# Reading a minibinder interface, swap by swap

The target, a protease inhibitor I42 family protein from Chitinophaga: MDTIVKTIKTGSSVPVILPGMGTAGFQWFHSTENGHCIEIKPYDYTQDSIVRDAGTSNDEVFMITGVLPGHARVTFEQRRVWEKDGQIINTQTFDITVTQ

The starting design, a 77-residue minibinder: QLFLFSSANGSFRQILAIIIAAFGEQHGIDKKRVEKAIEKILKNYDTMTFDDIVETLEKDFDKDADEVREFFESVLN

This is the structural model for those sequences.
């Protein structure tokens, strides 16, 4: 089990880059423990032509922003979007500490 | 850390561009300045070390080199 530890200041953001398998119908889904201290938003880097044209990656990027000092755990799970029993093929966990 | 995209997924060039763009967005840097820095770094990718990239962003974004380095390390590590 790989848990990545990150510390971010309130108001600051860090990108999380996760390997994509979009051509096989897999996506990354996330859940958060004590999520009130952070905000997680997908980052659509394909809207920037310089970034989009730099490669052909299917990677998914999420921006994690510190909202309030505290500690949160974020778990990302890679699974097919429409499978009823949702086989998880990859998991990545982040322990986030938000500081003032 | 070895899991973070160094060779298996996508282009190293694109991953680098994503990190630079995210840094620029976080720090409110003018989008055209960010795009020019990405273009410069990608054009010279084969001859630049990590320290060269950090120095370029320090100059182009008017940011402390340690701040730039810490951001990259936080993403890649």
């Amino acid at each position: 089990m790989d848990t990545i530890v990150k510390t971010i200041k309130t108001g600051s953001s860090v990108p999380v880059i996760l390997p994509g398998m979009g051509t096989a119908g897999f996506q990354w889904f996330h859940s958060t423990e004590n999520g009130h201290c952070i905000e997680i938003k997908p980052y659509d880097y394909t809207q920037d032509s310089i970034v989009r044209d730099a490669g052909t990656s299917n990677d998914e990027v999420f921006m994690i922003t510190g909202v309030l000092p505290g500690h949160a755990r974020v778990t990302f799970e890679q699974r097919r979007v429409w499978e009823k029993d949702g086989q998880i093929i990859n998991t990545q966990t982040f322990d986030i500490t938000v500081t003032q | 850390q070895l899991f973070l995209f160094s060779s298996a997924n996508g282009s190293f060039r694109q991953i680098l561009a994503i990190i630079i763009a995210a840094f620029g967005e976080q720090h409110g840097i003018d989008k055209k300045r960010v795009e020019k820095a990405i273009e410069k770094i990608l054009k010279n990718y084969d001859t630049m070390t990590f320290d060269d990239i950090v120095e370029t962003l320090e100059k182009d974004f008017d940011k402390d080199a340690d701040e730039v380095r810490e951001f990259f390390e936080s993403v890649l590590n």

The site combines a strand surface, including the target's Pro15, Val61 and Met63, with a stretch of helix and loop from Tyr43 to Asp59. The binder meets it mainly with helix 1, flanked by helices 2 and 4. All structures and binding effects described here are computed predictions rather than measurements.

Each round makes one or two swaps in the template, meaning the best design so far, and is compared with it.

## Round 1

Q: Does Arg13Ile + Gln14Glu affect how the binder binds the target?

A: It seems to: predicted binding weakens. In the template's helix 1, Arg13 only grazes the target's Ala54, while Gln14 hydrogen bonds to the target backbone at Val51, Arg52, Gly55 and Ser57. The variant cannot be placed reliably, so its contacts are unknown. Glutamate lacks glutamine's hydrogen-donating amide, a plausible cost, but either swap could be responsible.

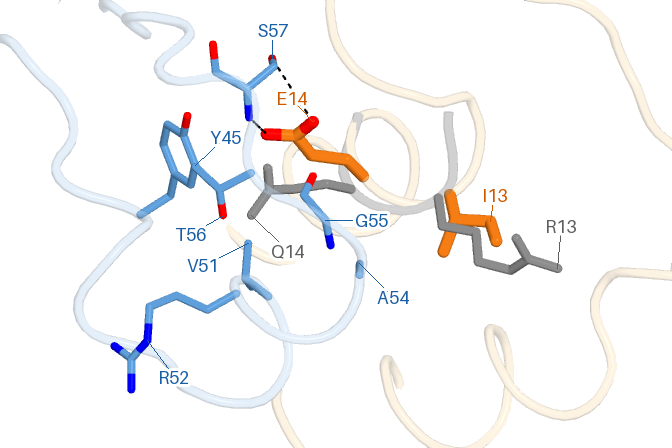
Gln14Glu + Arg13Ile near the target's Val51, Arg52, Ala54, Gly55 and Ser57, with old side chains gray, new ones orange and target residues blue. Only one of the repeated predictions is pictured each time, with dashes for its possible hydrogen bonds; the description keeps to bonds found in a majority of the models.

## Round 2

Q: Asn9Tyr + Phe71Val: keep or toss, binding-wise?

A: Toss; modelled binding worsens. The binder's loop residue Asn9 rests against the target's Pro19, whereas tyrosine finds no lasting partner. In helix 4, Val71 still meets the target's Pro15, but without a flat ring to lay against it. Either loss might outweigh a new hydrogen bond from the binder's Arg13 to the target's Ala54 backbone.

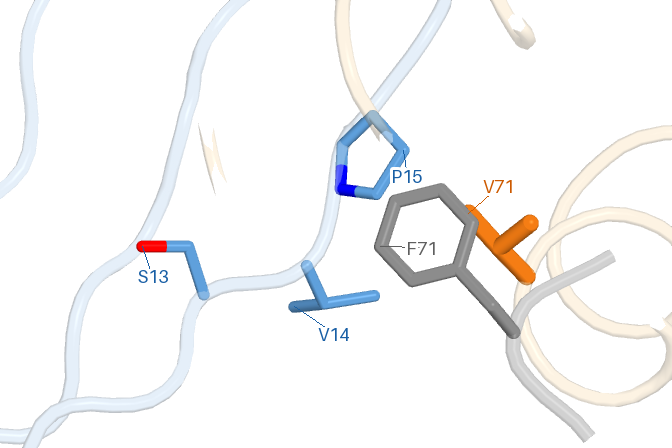
Phe71Val beside the target's Ser13, Val14 and Pro15.

## Round 3

Q: How does predicted affinity change with Ala22Thr + Val75Ala?

A: It rises, and this design becomes the template. In helix 1, Thr22 keeps alanine's contacts with the target's Pro15 and Met63 and also reaches Tyr43. In helix 4, the smaller Ala75 still touches that proline, and the binder's Ile19 now meets the target's Ile17. Growing one side chain while trimming another may seat the helices better, though neither swap can be credited alone.

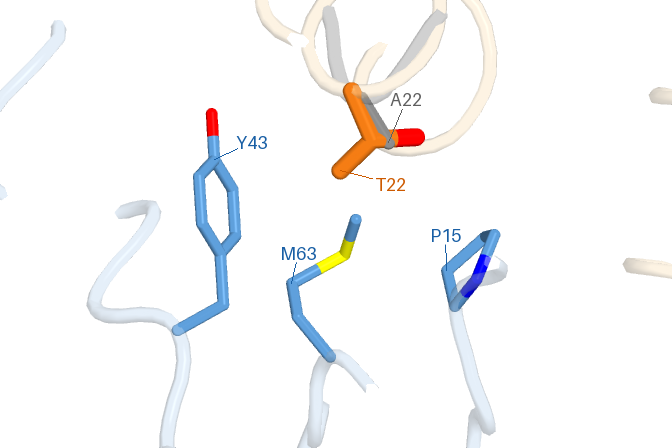
Ala22Thr among the target's Pro15, Tyr43 and Met63.

## Round 4

Q: Is Arg13Tyr + Glu35Tyr likely to strengthen binding?

A: No, it probably weakens it greatly. Tyr13, like arginine, just brushes the target's Ala54. In helix 2, Glu35 lies against the target's Ile50 and near the like-charged Asp48; tyrosine keeps the first contact and hydrogen bonds to the aspartate. That looks favorable, so the contacts leave the drop unexplained.

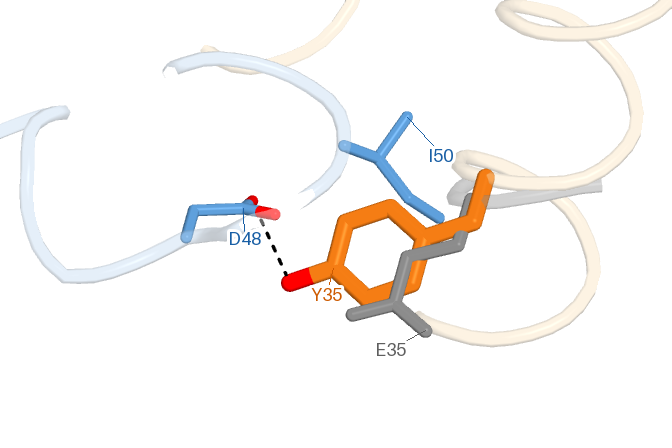
Glu35Tyr next to the target's Asp48 and Ile50.

## Round 5

Q: Does Ile18Leu + Glu39Asn make a difference to binding?

A: It seems to: predicted binding weakens sharply. In the template, Ile18 of helix 1 nestles against the target's Tyr45 and Val61, and Glu39 of helix 2 touches the target's Ile50. The variant yields no trustworthy arrangement to inspect. Leucine matches isoleucine in size but branches differently, which could matter in a snug site, though Asn39 may share the blame.

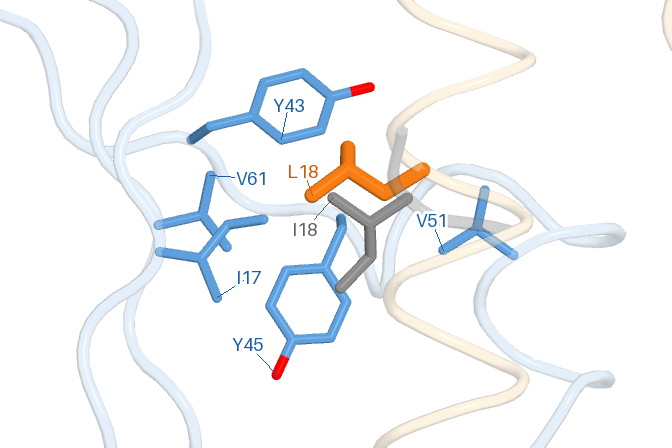
Ile18Leu among the target's Ile17, Tyr45, Val51 and Val61.

## Round 6

Q: For binding, should we keep or toss Phe71Tyr + Ser74Leu?

A: Keep; computed binding improves, giving a new template. Both swaps sit in helix 4. Tyr71 preserves the ring against the target's Pro15. Leu74 gives up serine's side-chain hydrogen bond to the target's Lys6 but retains the backbone one, and the binder's Asn77 adds its own backbone bond to that lysine. Elsewhere, the binder's Gln14 stops packing against the target's Ser57, and Thr22 leaves the proline. The helix end may be better anchored, but the swaps' shares are unknown.

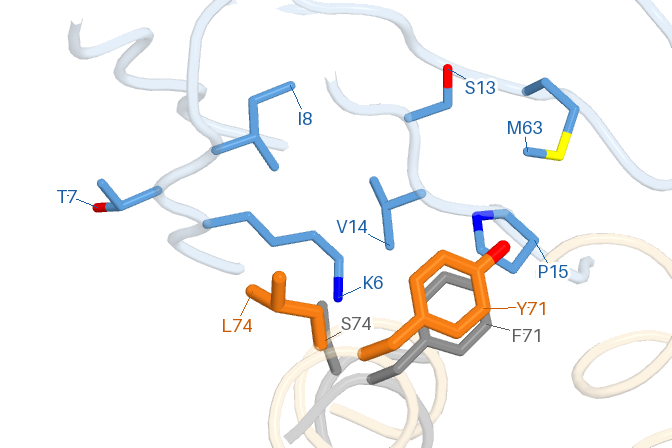
Ser74Leu + Phe71Tyr along the target's Lys6, Ile8, Val14 and Pro15.

## Round 7

Q: Describe the change in predicted affinity from Ala17Gly + Thr22Val.

A: It falls steeply. In helix 1, Ala17 presses its methyl group against the target's Val51, which glycine hardly reaches. Val22 keeps threonine's contacts with the target's Tyr43 and Met63 and regains Pro15, and some new contacts appear elsewhere. Glycine both removes packing and tends to loosen helices, making it a natural suspect, but the loss of threonine's hydroxyl could also count.

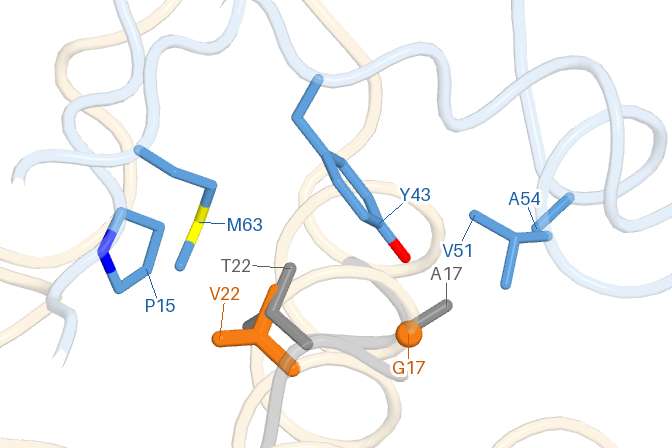
Thr22Val + Ala17Gly facing the target's Pro15, Tyr43, Val51 and Met63.

## Round 8

Q: Is Gln26Leu likely to strengthen binding?

A: Yes, likely, and it joins the template. Gln26, in helix 1, touches the target's Ser13 and hydrogen bonds to its backbone. Leucine surrenders that bond but packs against both Ser13 and Met63, while the binder's Gln14 gains a bond to the target's Thr56 backbone. This lone swap suggests that covering a greasy methionine is worth more here than a polar contact.

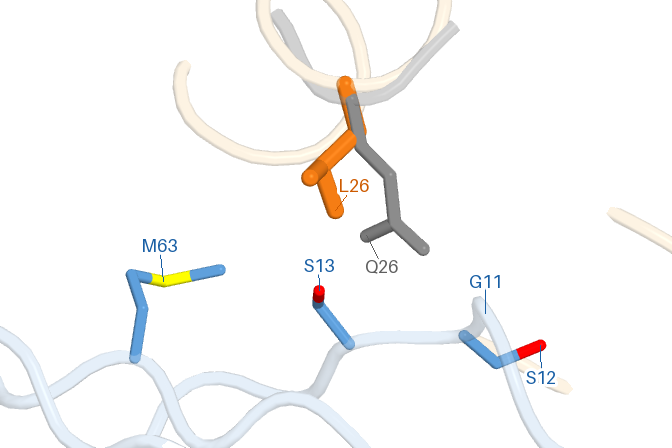
Gln26Leu beside the target's Ser13 and Met63.

## Round 9

Q: Tell me whether Gln14Leu affects binding.

A: It seems to: modelled binding becomes far weaker. Gln14, in helix 1, hydrogen bonds to the target backbone at Val51, Arg52, Thr56 and Ser57, and to the serine's side chain. Leucine packs against the target's Tyr45, Val51 and Asp59 but makes none of those bonds. The same kind of swap that helps at position 26 hurts here, probably because this turn of the target needs a well-fitted polar partner.

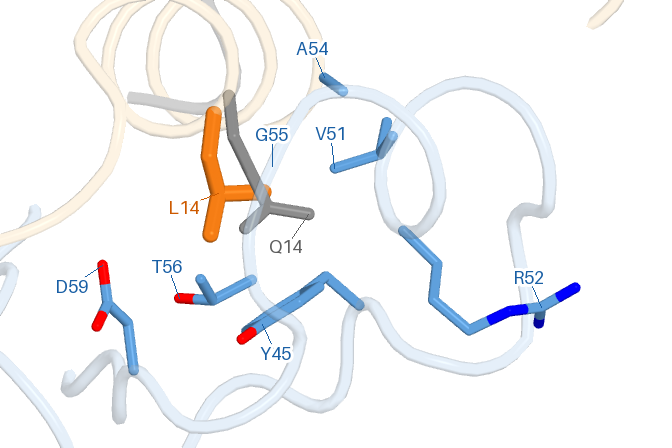
Gln14Leu among the target's Tyr45, Val51, Arg52, Thr56 and Asp59.

## Round 10

Q: Glu39Arg: keep or toss, as far as binding goes?

A: Toss; predicted binding worsens. In helix 2, Glu39 now only skims the target's Ile50, and arginine lies more fully against it. However, the binder's Gln14 loses its bond to the target's Thr56 backbone. The charge reversal may shift the binder slightly, though the contacts offer no firm explanation.

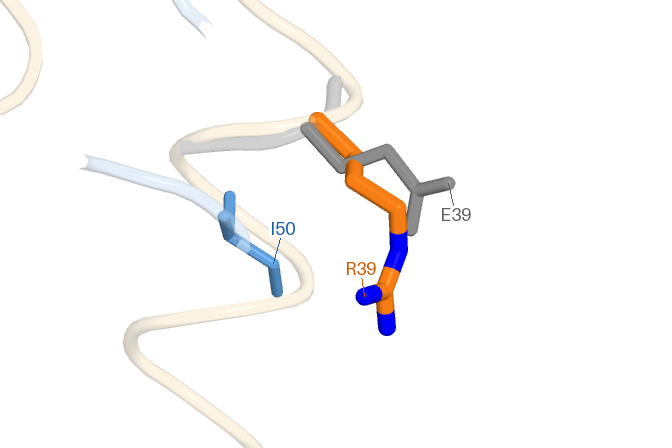
Glu39Arg beside the target's Ile50.

## Round 11

Q: What happens to predicted affinity with Ala21Arg + Lys36Ala?

A: It falls. Ala21, in helix 1, sits at the edge of contact with the target's Tyr43 and Val51. Arginine packs against that valine and forms a salt bridge with the target's Asp48, while the binder's Gln14 loses its bond to the target's Thr56. Position 36, in helix 2, stays clear of the target either way. An exposed salt bridge often earns little, and arginine's bulk may be a cost, though the swaps cannot be separated.

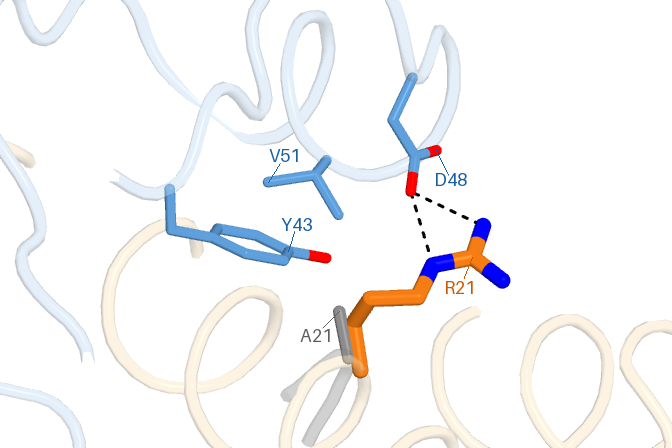
Ala21Arg near the target's Tyr43, Asp48 and Val51.

## Round 12

Q: Should we expect Phe3Glu + Ile15Lys to strengthen binding?

A: No, it probably weakens it a great deal. The binder's loop position 3 has no steady partner on the target before or after. In helix 1, Lys15 still touches the target's Ile17, but puts a charged side chain where two isoleucines met. That mismatch may be costly, and losing Phe3 could also unsettle the binder's own fold.

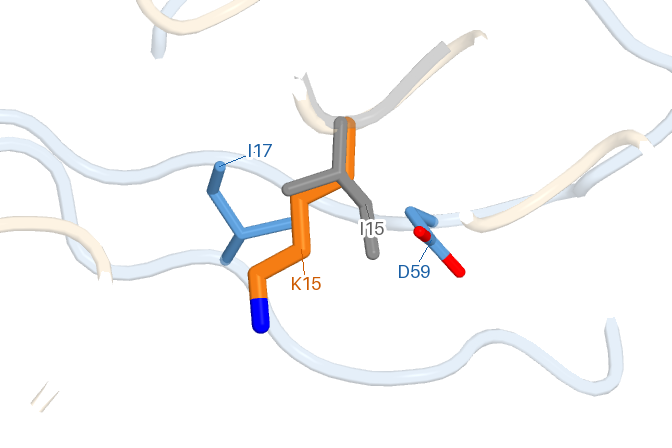
Ile15Lys near the target's Ile17 and Asp59.

## Round 13

Q: Does Gln14Arg + Ala21Val alter how the binder binds?

A: It seems to: computed binding weakens drastically. In helix 1, Arg14 hydrogen bonds to the target's Tyr45 and to the backbone at Val51, Arg52, Gly55 and Ser57, much of glutamine's territory. Val21 turns alanine's faint contacts with the target's Tyr43 and Val51 into real packing. These contacts do not explain the loss, although two larger side chains might crowd the interface.

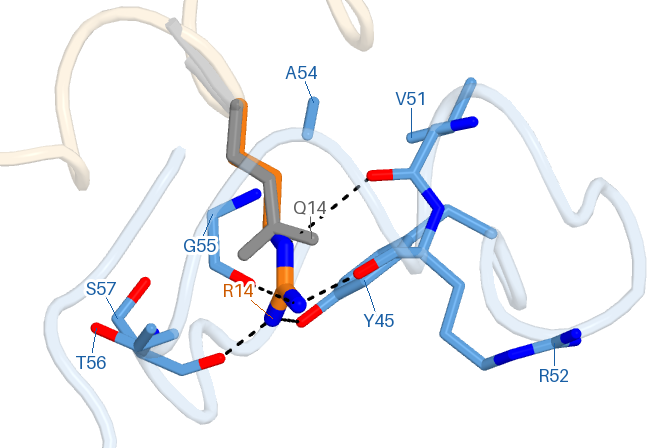
Gln14Arg among the target's Tyr45, Val51, Arg52, Gly55 and Ser57.

## Round 14

Q: Ile18Val + Ala75Pro: keep or toss for binding?

A: Toss; predicted binding is much worse. Val18, in helix 1, meets the same target residues as isoleucine, namely Ile17, Tyr45 and Val61, with one less carbon to fill the space. Pro75 still touches the target's Pro15, but proline can distort helix 4. Either could explain why the binder's Gln14 and Glu25 lose hydrogen bonds and its Leu26 slips off the target's Met63.

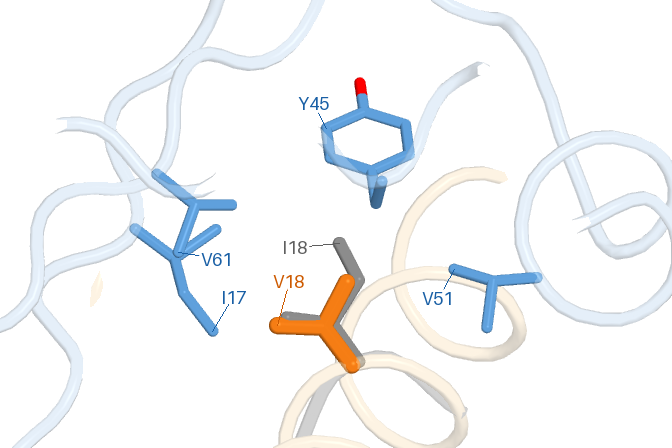
Ile18Val among the target's Ile17, Tyr45, Val51 and Val61.

## Round 15

Q: Describe the effect of Glu35Asp on predicted affinity.

A: It falls. Like glutamate, Asp35 in helix 2 touches the target's Ile50 and remains near the like-charged Asp48. The binder's Lys31 gains a salt bridge to Asp48, but its Gln14 loses contact with the target's Tyr45 and the bond to Thr56. Aspartate is shorter and less suited to helices, which may disturb the fit.

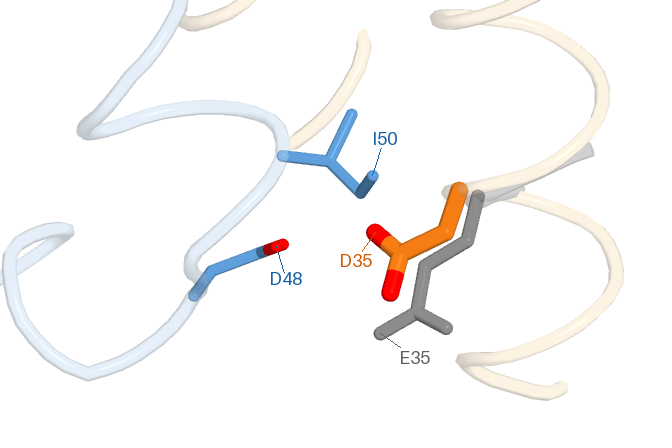
Glu35Asp next to the target's Asp48 and Ile50.

## Round 16

Q: Is Ser11Ala + Glu25Leu likely to strengthen binding?

A: No, it probably weakens it severely. Glu25, in helix 1, hydrogen bonds to the target's Tyr43, whereas leucine can only lean on it. The binder's loop position 11 makes no lasting target contact in either form. The lost bond is a plausible cause, but Ser11 might also help shape the start of the helix.

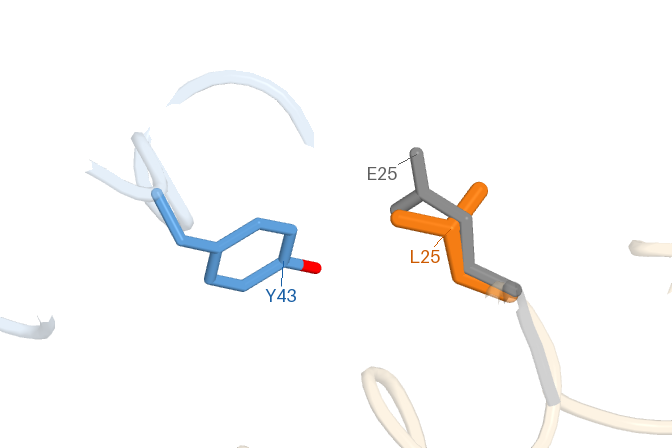
Glu25Leu beside the target's Tyr43.

## The best design

The round 8 template is the overall best, carrying Ala22Thr + Gln26Leu + Phe71Tyr + Ser74Leu + Val75Ala. Its predicted binding is far better than the starting design's, and its interface is modelled with confidence.

Final sequence: QLFLFSSANGSFRQILAIIIATFGELHGIDKKRVEKAIEKILKNYDTMTFDDIVETLEKDFDKDADEVREYFELALN

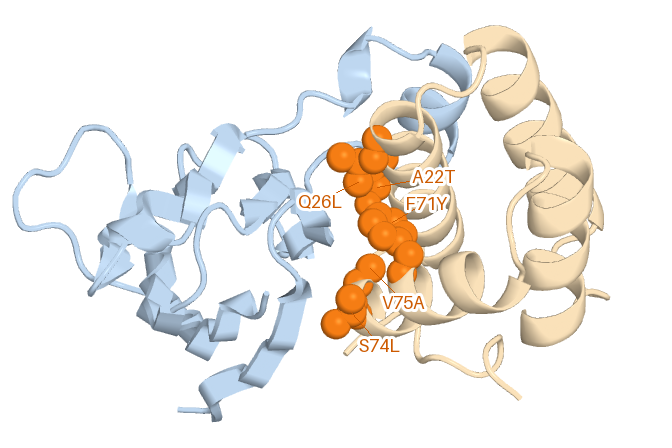
The final complex, with the target pale blue, the binder pale orange and side chains that differ from the start as orange spheres.

## What this target wants

The predictions favor glutamine at binder position 14, hydrogen bonding to the target's backbone between Val51 and Ser57, and leucine at 26, covering the target's Met63. Single swaps support both choices, as they do glutamate over aspartate at 35 and over arginine at 39.

Paired swaps give softer guidance. Along helix 1, the predictions favor isoleucines at 15 and 18 against the target's Ile17, Tyr45 and Val61, alanines at 17 and 21 near its Val51, and Thr22 and Glu25 beside its Tyr43. In helix 4, they favor an aromatic ring at 71 and alanine at 75 against the target's Pro15, with leucine at 74, whose backbone bonds to the target's Lys6.

They argue against replacing Gln14, enlarging position 21, adding charge at 15, or putting glycine or proline into the contacting helices. A new contact is not enough by itself: both designs that gain a salt bridge to the target's Asp48 are predicted to bind less well.